# A minibinder for an XRE family transcriptional regulator

The target, an XRE family DNA-binding transcriptional regulator from Pseudomonadota: MIVENRIKERRKARGLTLKQLAELIGASNQQISHLENGRRRLSVEWMHRIAEALECQPSDLLVEPGKPHDVRERAIIELFREMSEEQQEAFMQAMTALAKLVKLRDEAVVRG

The starting binder, 93 residues long: SPNPRALEGLTGEEYERMNRRIHRRLLREMIATYEQILPLLQHHINAAAQMKKRAKAEGRPQYFQDAVAGFLAGVQALKRALKALKRETEGML

This is the structural model for those sequences.
Amino acid sequence: MIVENRIKERRKARGLTLKQLAELIGASNQQISHLENGRRRLSVEWMHRIAEALECQPSDLLVEPGKPHDVRERAIIELFREMSEEQQEAFMQAMTALAKLVKLRDEAVVRG
Amino acid sequence: SPNPRALEGLTGEEYERMNRRIHRRLLREMIATYEQILPLLQHHINAAAQMKKRAKAEGRPQYFQDAVAGFLAGVQALKRALKALKRETEGML
Repeated sequence: MIVENRIKERRKARGLTLKQLAELIGASNQQISHLENGRRRLSVEWMHRIAEALECQPSDLLVEPGKPHDVRERAIIELFREMSEEQQEAFMQAMTALAKLVKLRDEAVVRG
Repeated sequence: SPNPRALEGLTGEEYERMNRRIHRRLLREMIATYEQILPLLQHHINAAAQMKKRAKAEGRPQYFQDAVAGFLAGVQALKRALKALKRETEGML
């Protein structure tokens, strides 16, 4: 079973080629390629070496079930969580009102 | 919205008059809805502006700082658009 990870994503975000990352770690291109694709087990030792080279946390290399994978998804969730409970309620009320507005407009267009 | 069966048997002029009354009611409901949304958007603008300052001060990752700035700009643009649409809707009355 191939286990997903975020090594390739993090490497590309740093602007590094696979060869450059391999050189930073002292590993072969094939070893890094297999780690990125999940064909080689990402051990704790590999996680620390790669995270150090990419200047990120070892946990940034993992894909956790139910956690957002997309940077935009992560950002939206973090943004919502930074809101107070009052602000979160206002956000939900605004979205509900926007949905109502769309329905009203559609009916008004038919009659106008 | 009107019951379609209630429209049976109306003259063309009666139907047109009823349709105009319903249309004006919908326009007024839209205006009330704009008025409901706009202060909520202002809450989000205020919150996003504060969040942007905090994110910068705390050294949050750039992807998050960019997202907050984009949200702020987007809500500001939405507010401007809804204000313009509200004025247009009012002009139809």

The site is a mostly helical stretch of the target, from V71 to G112. Binder helix 2 runs along much of it, from target R111, past the nonpolar L104, L101, A97 and F91, to E82. Binder helix 3 covers target V71, A75, L79 and M83, while binder R54 and R60 form salt bridges with an acidic patch made of target E78 and E82.

All structures and binding outcomes here are computed predictions, not measurements. Each round edits the current lead, the best design so far, and is judged against it.

Round 1. How do Q36T, L40W, Y63I and F64R alter the way the binder recognises the target? Result: Predicted recognition worsens, and the edits are dropped. In the current lead, helix 2 sets L40 against target A90, Q93 and A94, while Q36 grazes target A97. On helix 3, Y63 hydrogen-bonds to target R74 and E78, and F64 rests on target E78 and L79. The variant cannot be placed reliably. Crowding by tryptophan or the loss of two aromatic rings could be responsible, but no edit can be singled out.

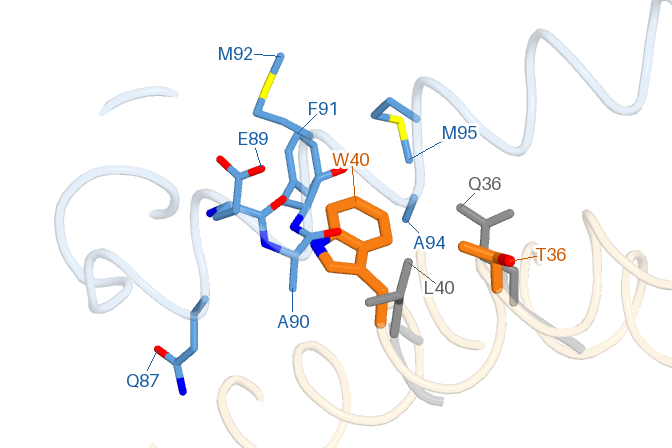
L40W and Q36T are overlaid on the earlier pose near target A90, F91 and A94, with old side chains gray, new ones orange and target residues blue. Only one of the repeated predictions is pictured each time, with dashes for its possible hydrogen bonds; the discussion ignores those that don't recur across predictions.

Round 2. Is binding impaired by N19Y? Result: Yes, it is predicted to be impaired, so N19 stays. This helix 2 asparagine lies against target R111 and hydrogen-bonds to its side chain and backbone. With tyrosine, the binder's position is uncertain. A bulky ring may fit poorly at this end of the site.

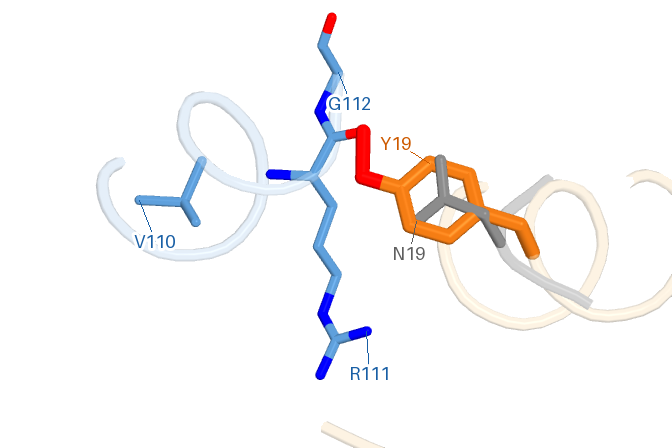
N19Y is shown beside target V110, R111 and G112.

Round 3. What do I22Y, E29I, T33Q and F71T do to the interaction with the target? Result: They loosen the modelled interaction and are set aside. Along helix 2 of the current lead, I22 meets target R111, E29 meets L104, and T33 meets A97 and L101. From helix 3, F71 covers target L79, M83 and F91. A small, polar threonine would plausibly cover that greasy patch less well, but the variant has no dependable pose and any of the edits may contribute.

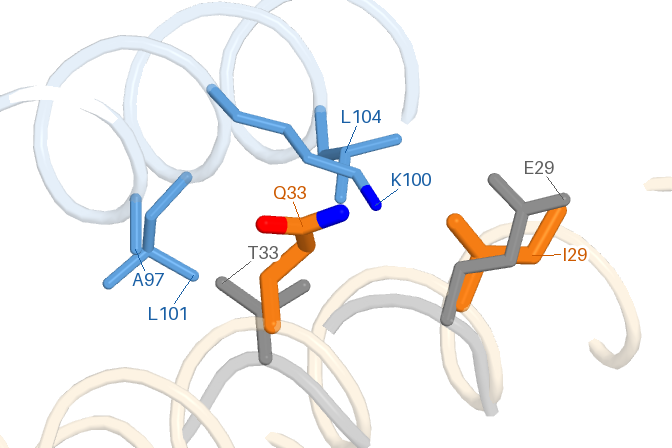
T33Q and E29I are overlaid on the earlier pose near target A97, K100, L101 and L104.

Round 4. How does L26M alter recognition of the target? Result: Computed recognition worsens, and L26 is kept. The leucine, on helix 2, sits against target E107 and A108. Methionine is also hydrophobic, but longer and more flexible. Its contacts cannot be assigned with confidence, so a preference for leucine's compact, branched shape is only an inference.

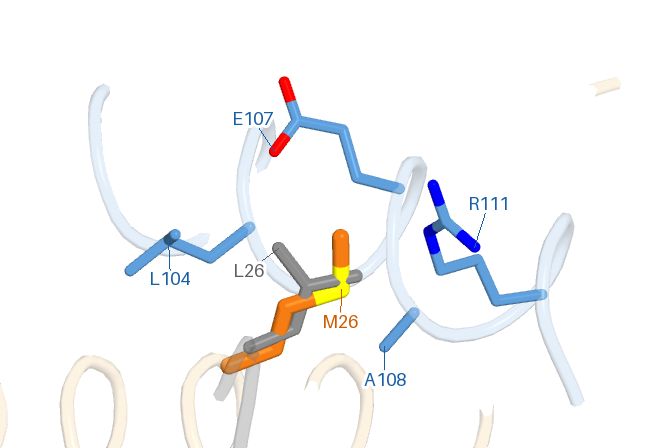
L26M appears with target L104, E107, A108 and R111.

Round 5. Is binding impaired by L82Y? Result: Yes, predicted binding suffers, and the current lead stands. L82, on helix 3, only brushes target L98 and L101. A larger residue might seem able to close the gap, yet the tyrosine variant finds no convincing placement. Its ring and hydroxyl may suit neither these leucines nor the binder's own packing.

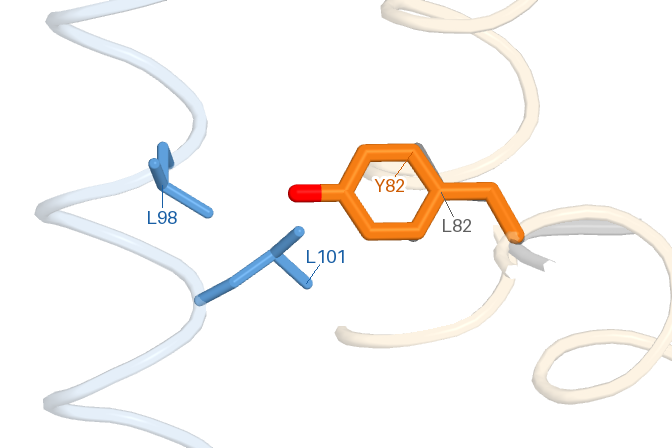
L82Y is shown near target L98 and L101.

Round 6. What does R54H do to the interaction? Result: Nothing notable; the predicted interaction holds, and R54 remains. The helix 2 arginine forms a salt bridge with target E82, whereas the shorter, mostly neutral histidine makes no lasting contact. The bridge may be dispensable because binder R60 also pairs with E82.

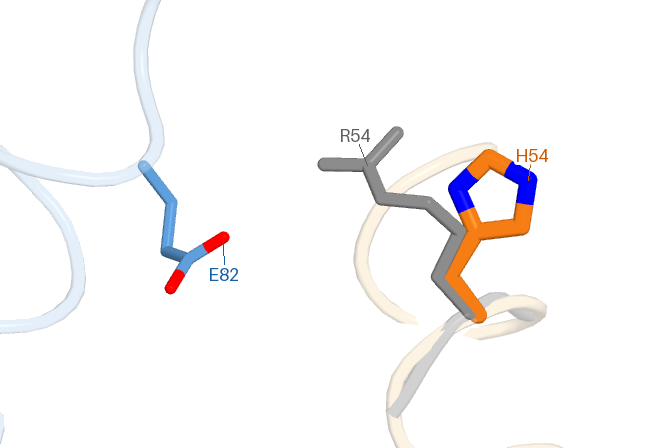
R54H is drawn with target E82.

Round 7. How does I22V alter recognition? Result: Predicted recognition is essentially unchanged, and the edit is not adopted. I22, on helix 2, leans on target R111. Valine keeps the branched, nonpolar character with one carbon fewer, which may be enough. The variant's pose is uncertain, however, so the contact cannot be assumed to survive.

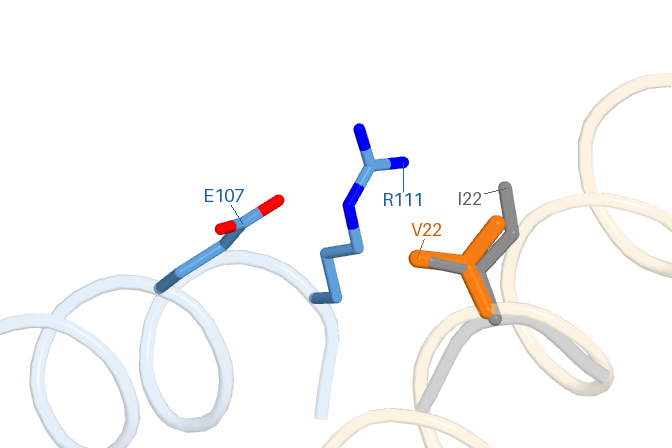
I22V appears beside target E107 and R111.

Round 8. Is binding impaired by P4D? Result: Not at all; predicted binding is enhanced, and this variant becomes the current lead. P4, in helix 1, has no stable contact with the target, but aspartate forms a salt bridge with target R111. Binder N3 also gains a hydrogen bond to target E107, while binder N19 loses its bond to the R111 side chain. The new charge pair probably helps to outweigh that loss.

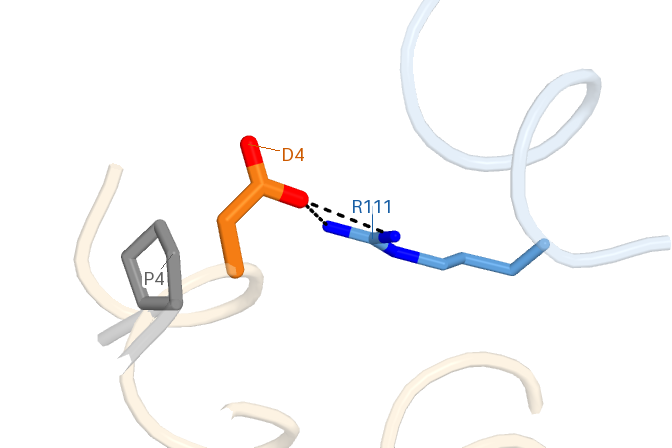
P4D is shown with target R111.

Round 9. What does H23F do to the interaction? Result: The modelled interaction holds about level, so H23 stays. Histidine and phenylalanine both lie against target A108, R111 and G112 from helix 2. A flat ring seems to serve here whether or not it carries polar atoms.

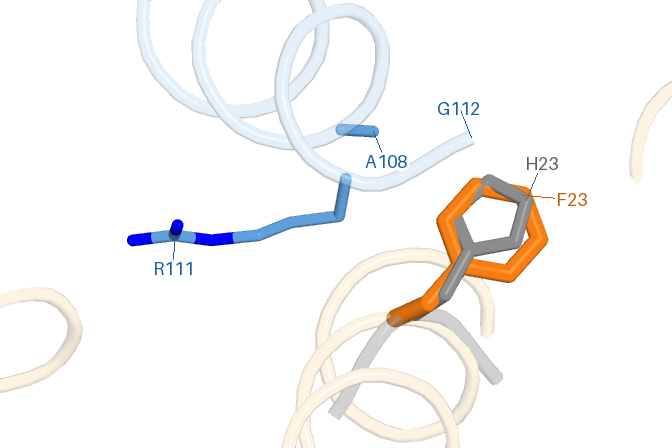
H23F is drawn against target A108, R111 and G112.

Round 10. How does N19E alter the way the binder recognises the target? Result: Recognition is predicted to worsen, and the edit is dropped. In the current lead, N19 touches target R111 and hydrogen-bonds to its backbone. Glutamate looks like a natural partner for arginine, but no trustworthy pose emerges. Since binder D4 already pairs with R111, a second acid nearby may bring more repulsion than attraction.

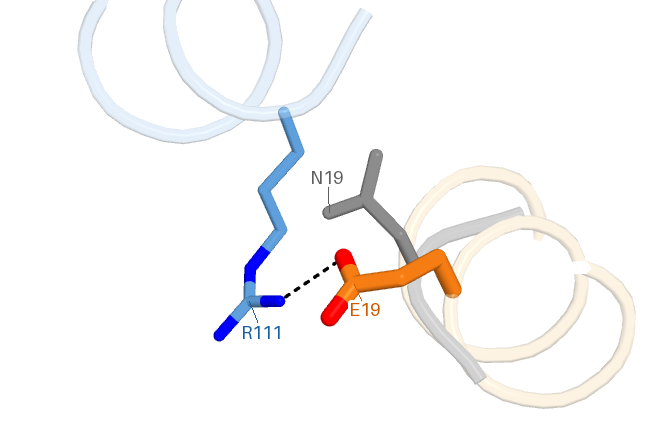
N19E appears next to target R111.

Round 11. Is binding impaired by T33M? Result: Yes, computed binding is impaired, and T33 is retained. From the middle of helix 2, threonine contacts target A97 and L101. Methionine keeps A97 but meets target K100 in place of L101, and binder E29 loses its contact with target L104. The longer chain appears to disturb the close fit between the helices.

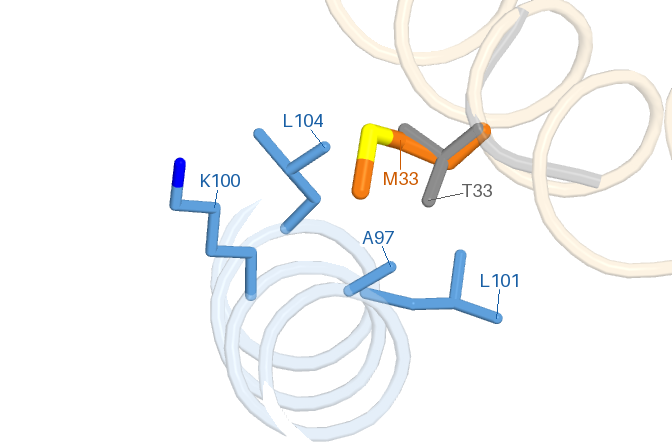
T33M is shown among target A97, K100, L101 and L104.

Round 12. What does H44L do to the interaction? Result: It greatly tightens the predicted interaction, and the variant becomes the current lead. H44, on helix 2, sits among target M83, A90 and F91 and hydrogen-bonds to the backbone of Q87 and F91. Leucine keeps only the packing against F91, while binder M51 gains a contact with target L79. A likely reading is that burying a polar histidine in this greasy spot costs more than its hydrogen bonds repay.

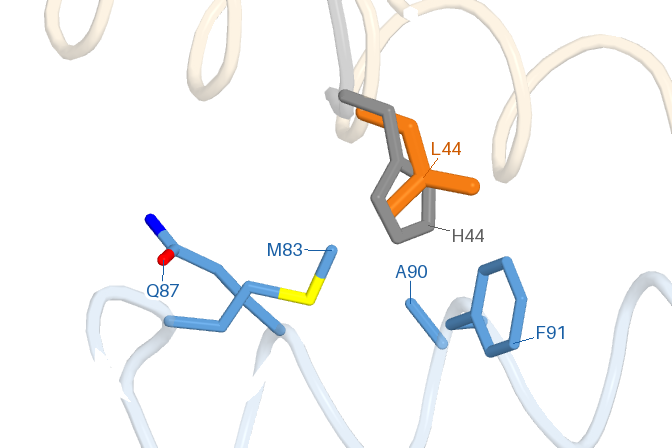
H44L is drawn with target M83, Q87, A90 and F91.

Round 13. How do N3Y, L26F, M30D and L44W alter recognition? Result: Predicted recognition worsens sharply, and none is kept. In the current lead, N3 on helix 1 hydrogen-bonds to target E107. On helix 2, L26 meets target E107 and A108, M30 meets L101, L104 and R105, and L44 meets F91. The variant has no reliable placement. Aspartate would put a charge against leucines, and the large rings may crowd the interface, but these effects cannot be separated.

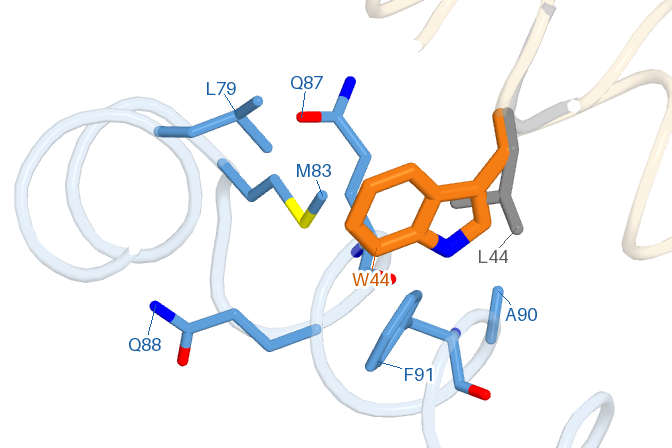
L44W is overlaid on the earlier pose near target L79, M83, Q87 and F91.

Round 14. Is binding impaired by N19K, Y34M, H43V and E88W? Result: No, modelled binding is enhanced, and all four edits pass into the current lead. On helix 2, K19 gives up asparagine's backbone hydrogen bond and only skims target R111, M34 touches target L101 as tyrosine does, and V43 meets target A90 where histidine meets Q87. Position 88, on helix 3, has no persistent target contact either way. Binder S1 gains a hydrogen bond to target R111 and binder L26 now reaches it too, while binder N3 stops packing against target E107. Valine against alanine is a plausible nonpolar match, but the gain belongs to the group.

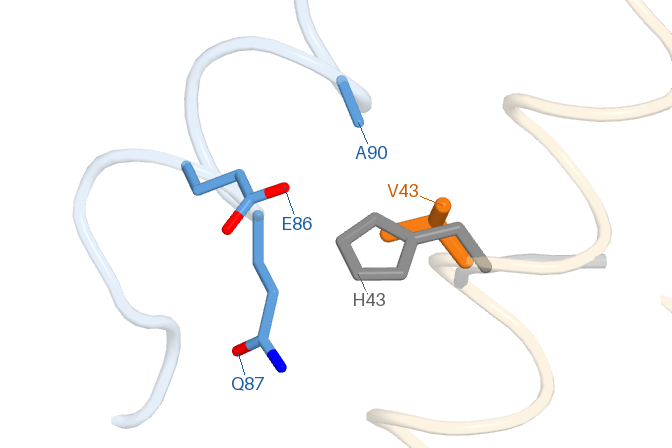
H43V appears with target E86, Q87 and A90.

Round 15. What does K19N do to the interaction? Result: Little changes in the predicted interaction, so K19 stays. Asparagine recovers its packing and backbone hydrogen bond with target R111, but binder S1 and L26 lose their contacts with that residue. The two arrangements seem interchangeable, which suggests that the gain in round 14 comes from among the other edits.

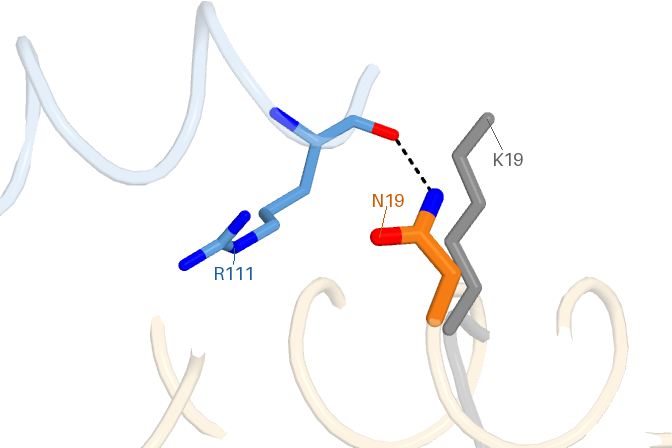
K19N is shown beside target R111.

Round 16. How do D4S, L7M, R60K and A67V alter recognition? Result: Computed recognition worsens, and the current lead stands. In helix 1, S4 loses the salt bridge to target R111, and M7 loses leucine's faint touch on it. In the loop, K60 keeps the bridges to target E78 and E82, and on helix 3, V67 rests on target A75, which alanine only grazes. Binder S1 and N3 lose their hydrogen bonds to the target, and binder Y63 parts from target R74. Losing the D4 bridge is a reasonable suspect given round 8, though it is not isolated here.

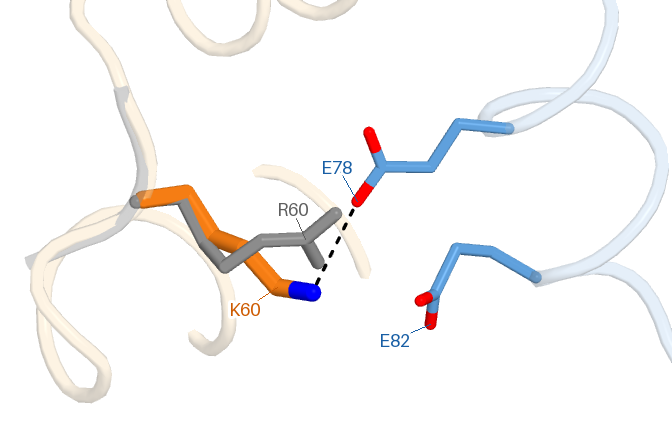
R60K is drawn with target E78 and E82.

Round 17. Is binding impaired by M34I? Result: No, predicted binding is preserved, and with no clear gain M34 stays. Both side chains reach target L101 from helix 2, as tyrosine does in earlier designs. This contact seems to accept hydrophobic side chains of several shapes.

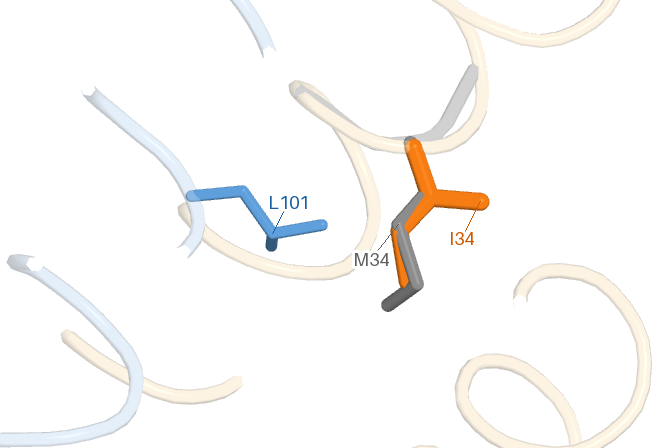
M34I appears next to target L101.

The best design overall carries P4D, N19K, Y34M, H43V, H44L and E88W. It is predicted to bind far better than the starting binder, and its interface is modelled with confidence.

Its sequence: SPNDRALEGLTGEEYERMKRRIHRRLLREMIATMEQILPLLQVLINAAAQMKKRAKAEGRPQYFQDAVAGFLAGVQALKRALKALKRWTEGML

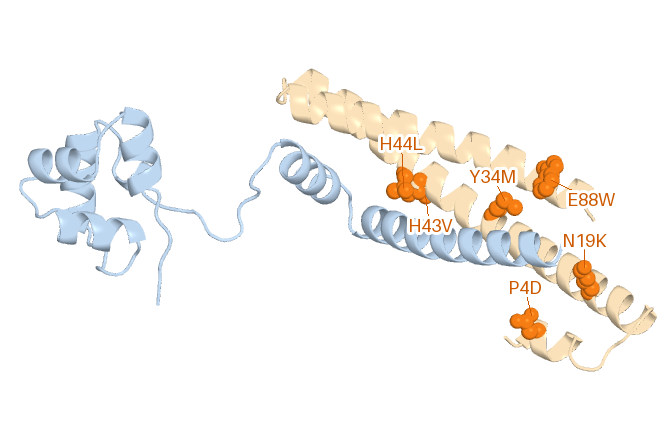
The whole final complex shows the target in pale blue and the binder in pale orange, with side chains that differ from the start as orange spheres.

For this target, the predictions favor a long, largely nonpolar face on binder helix 2. L26, M30, T33, M34, I37, L40, V43 and L44 follow the target from A108 back to A90, and F64 and F71 on helix 3 extend the cover over target L79, M83 and F91. The strongest single preference is leucine over histidine at binder position 44. Leucine at 26 and a small residue such as threonine at 33 are also favored, while support for the rest comes mainly from contacts and grouped edits.

At the ends of the site, the predictions favor complementary charge: aspartate at binder position 4 for target R111 and, judging from contacts, a basic residue at 60 for target E78 and E82. The binder has some latitude at 19 (asparagine or lysine), 23 (histidine or phenylalanine), 34 (methionine or isoleucine), 54 (arginine or histidine) and, less certainly, 22 (isoleucine or valine).

The predictions disfavor tyrosine or glutamate at binder position 19, methionine at 26 or 33, and tyrosine at 82. More tentatively, the grouped edits argue against tryptophan at 40 or 44 and against polar or charged replacements for M30, F64 and F71.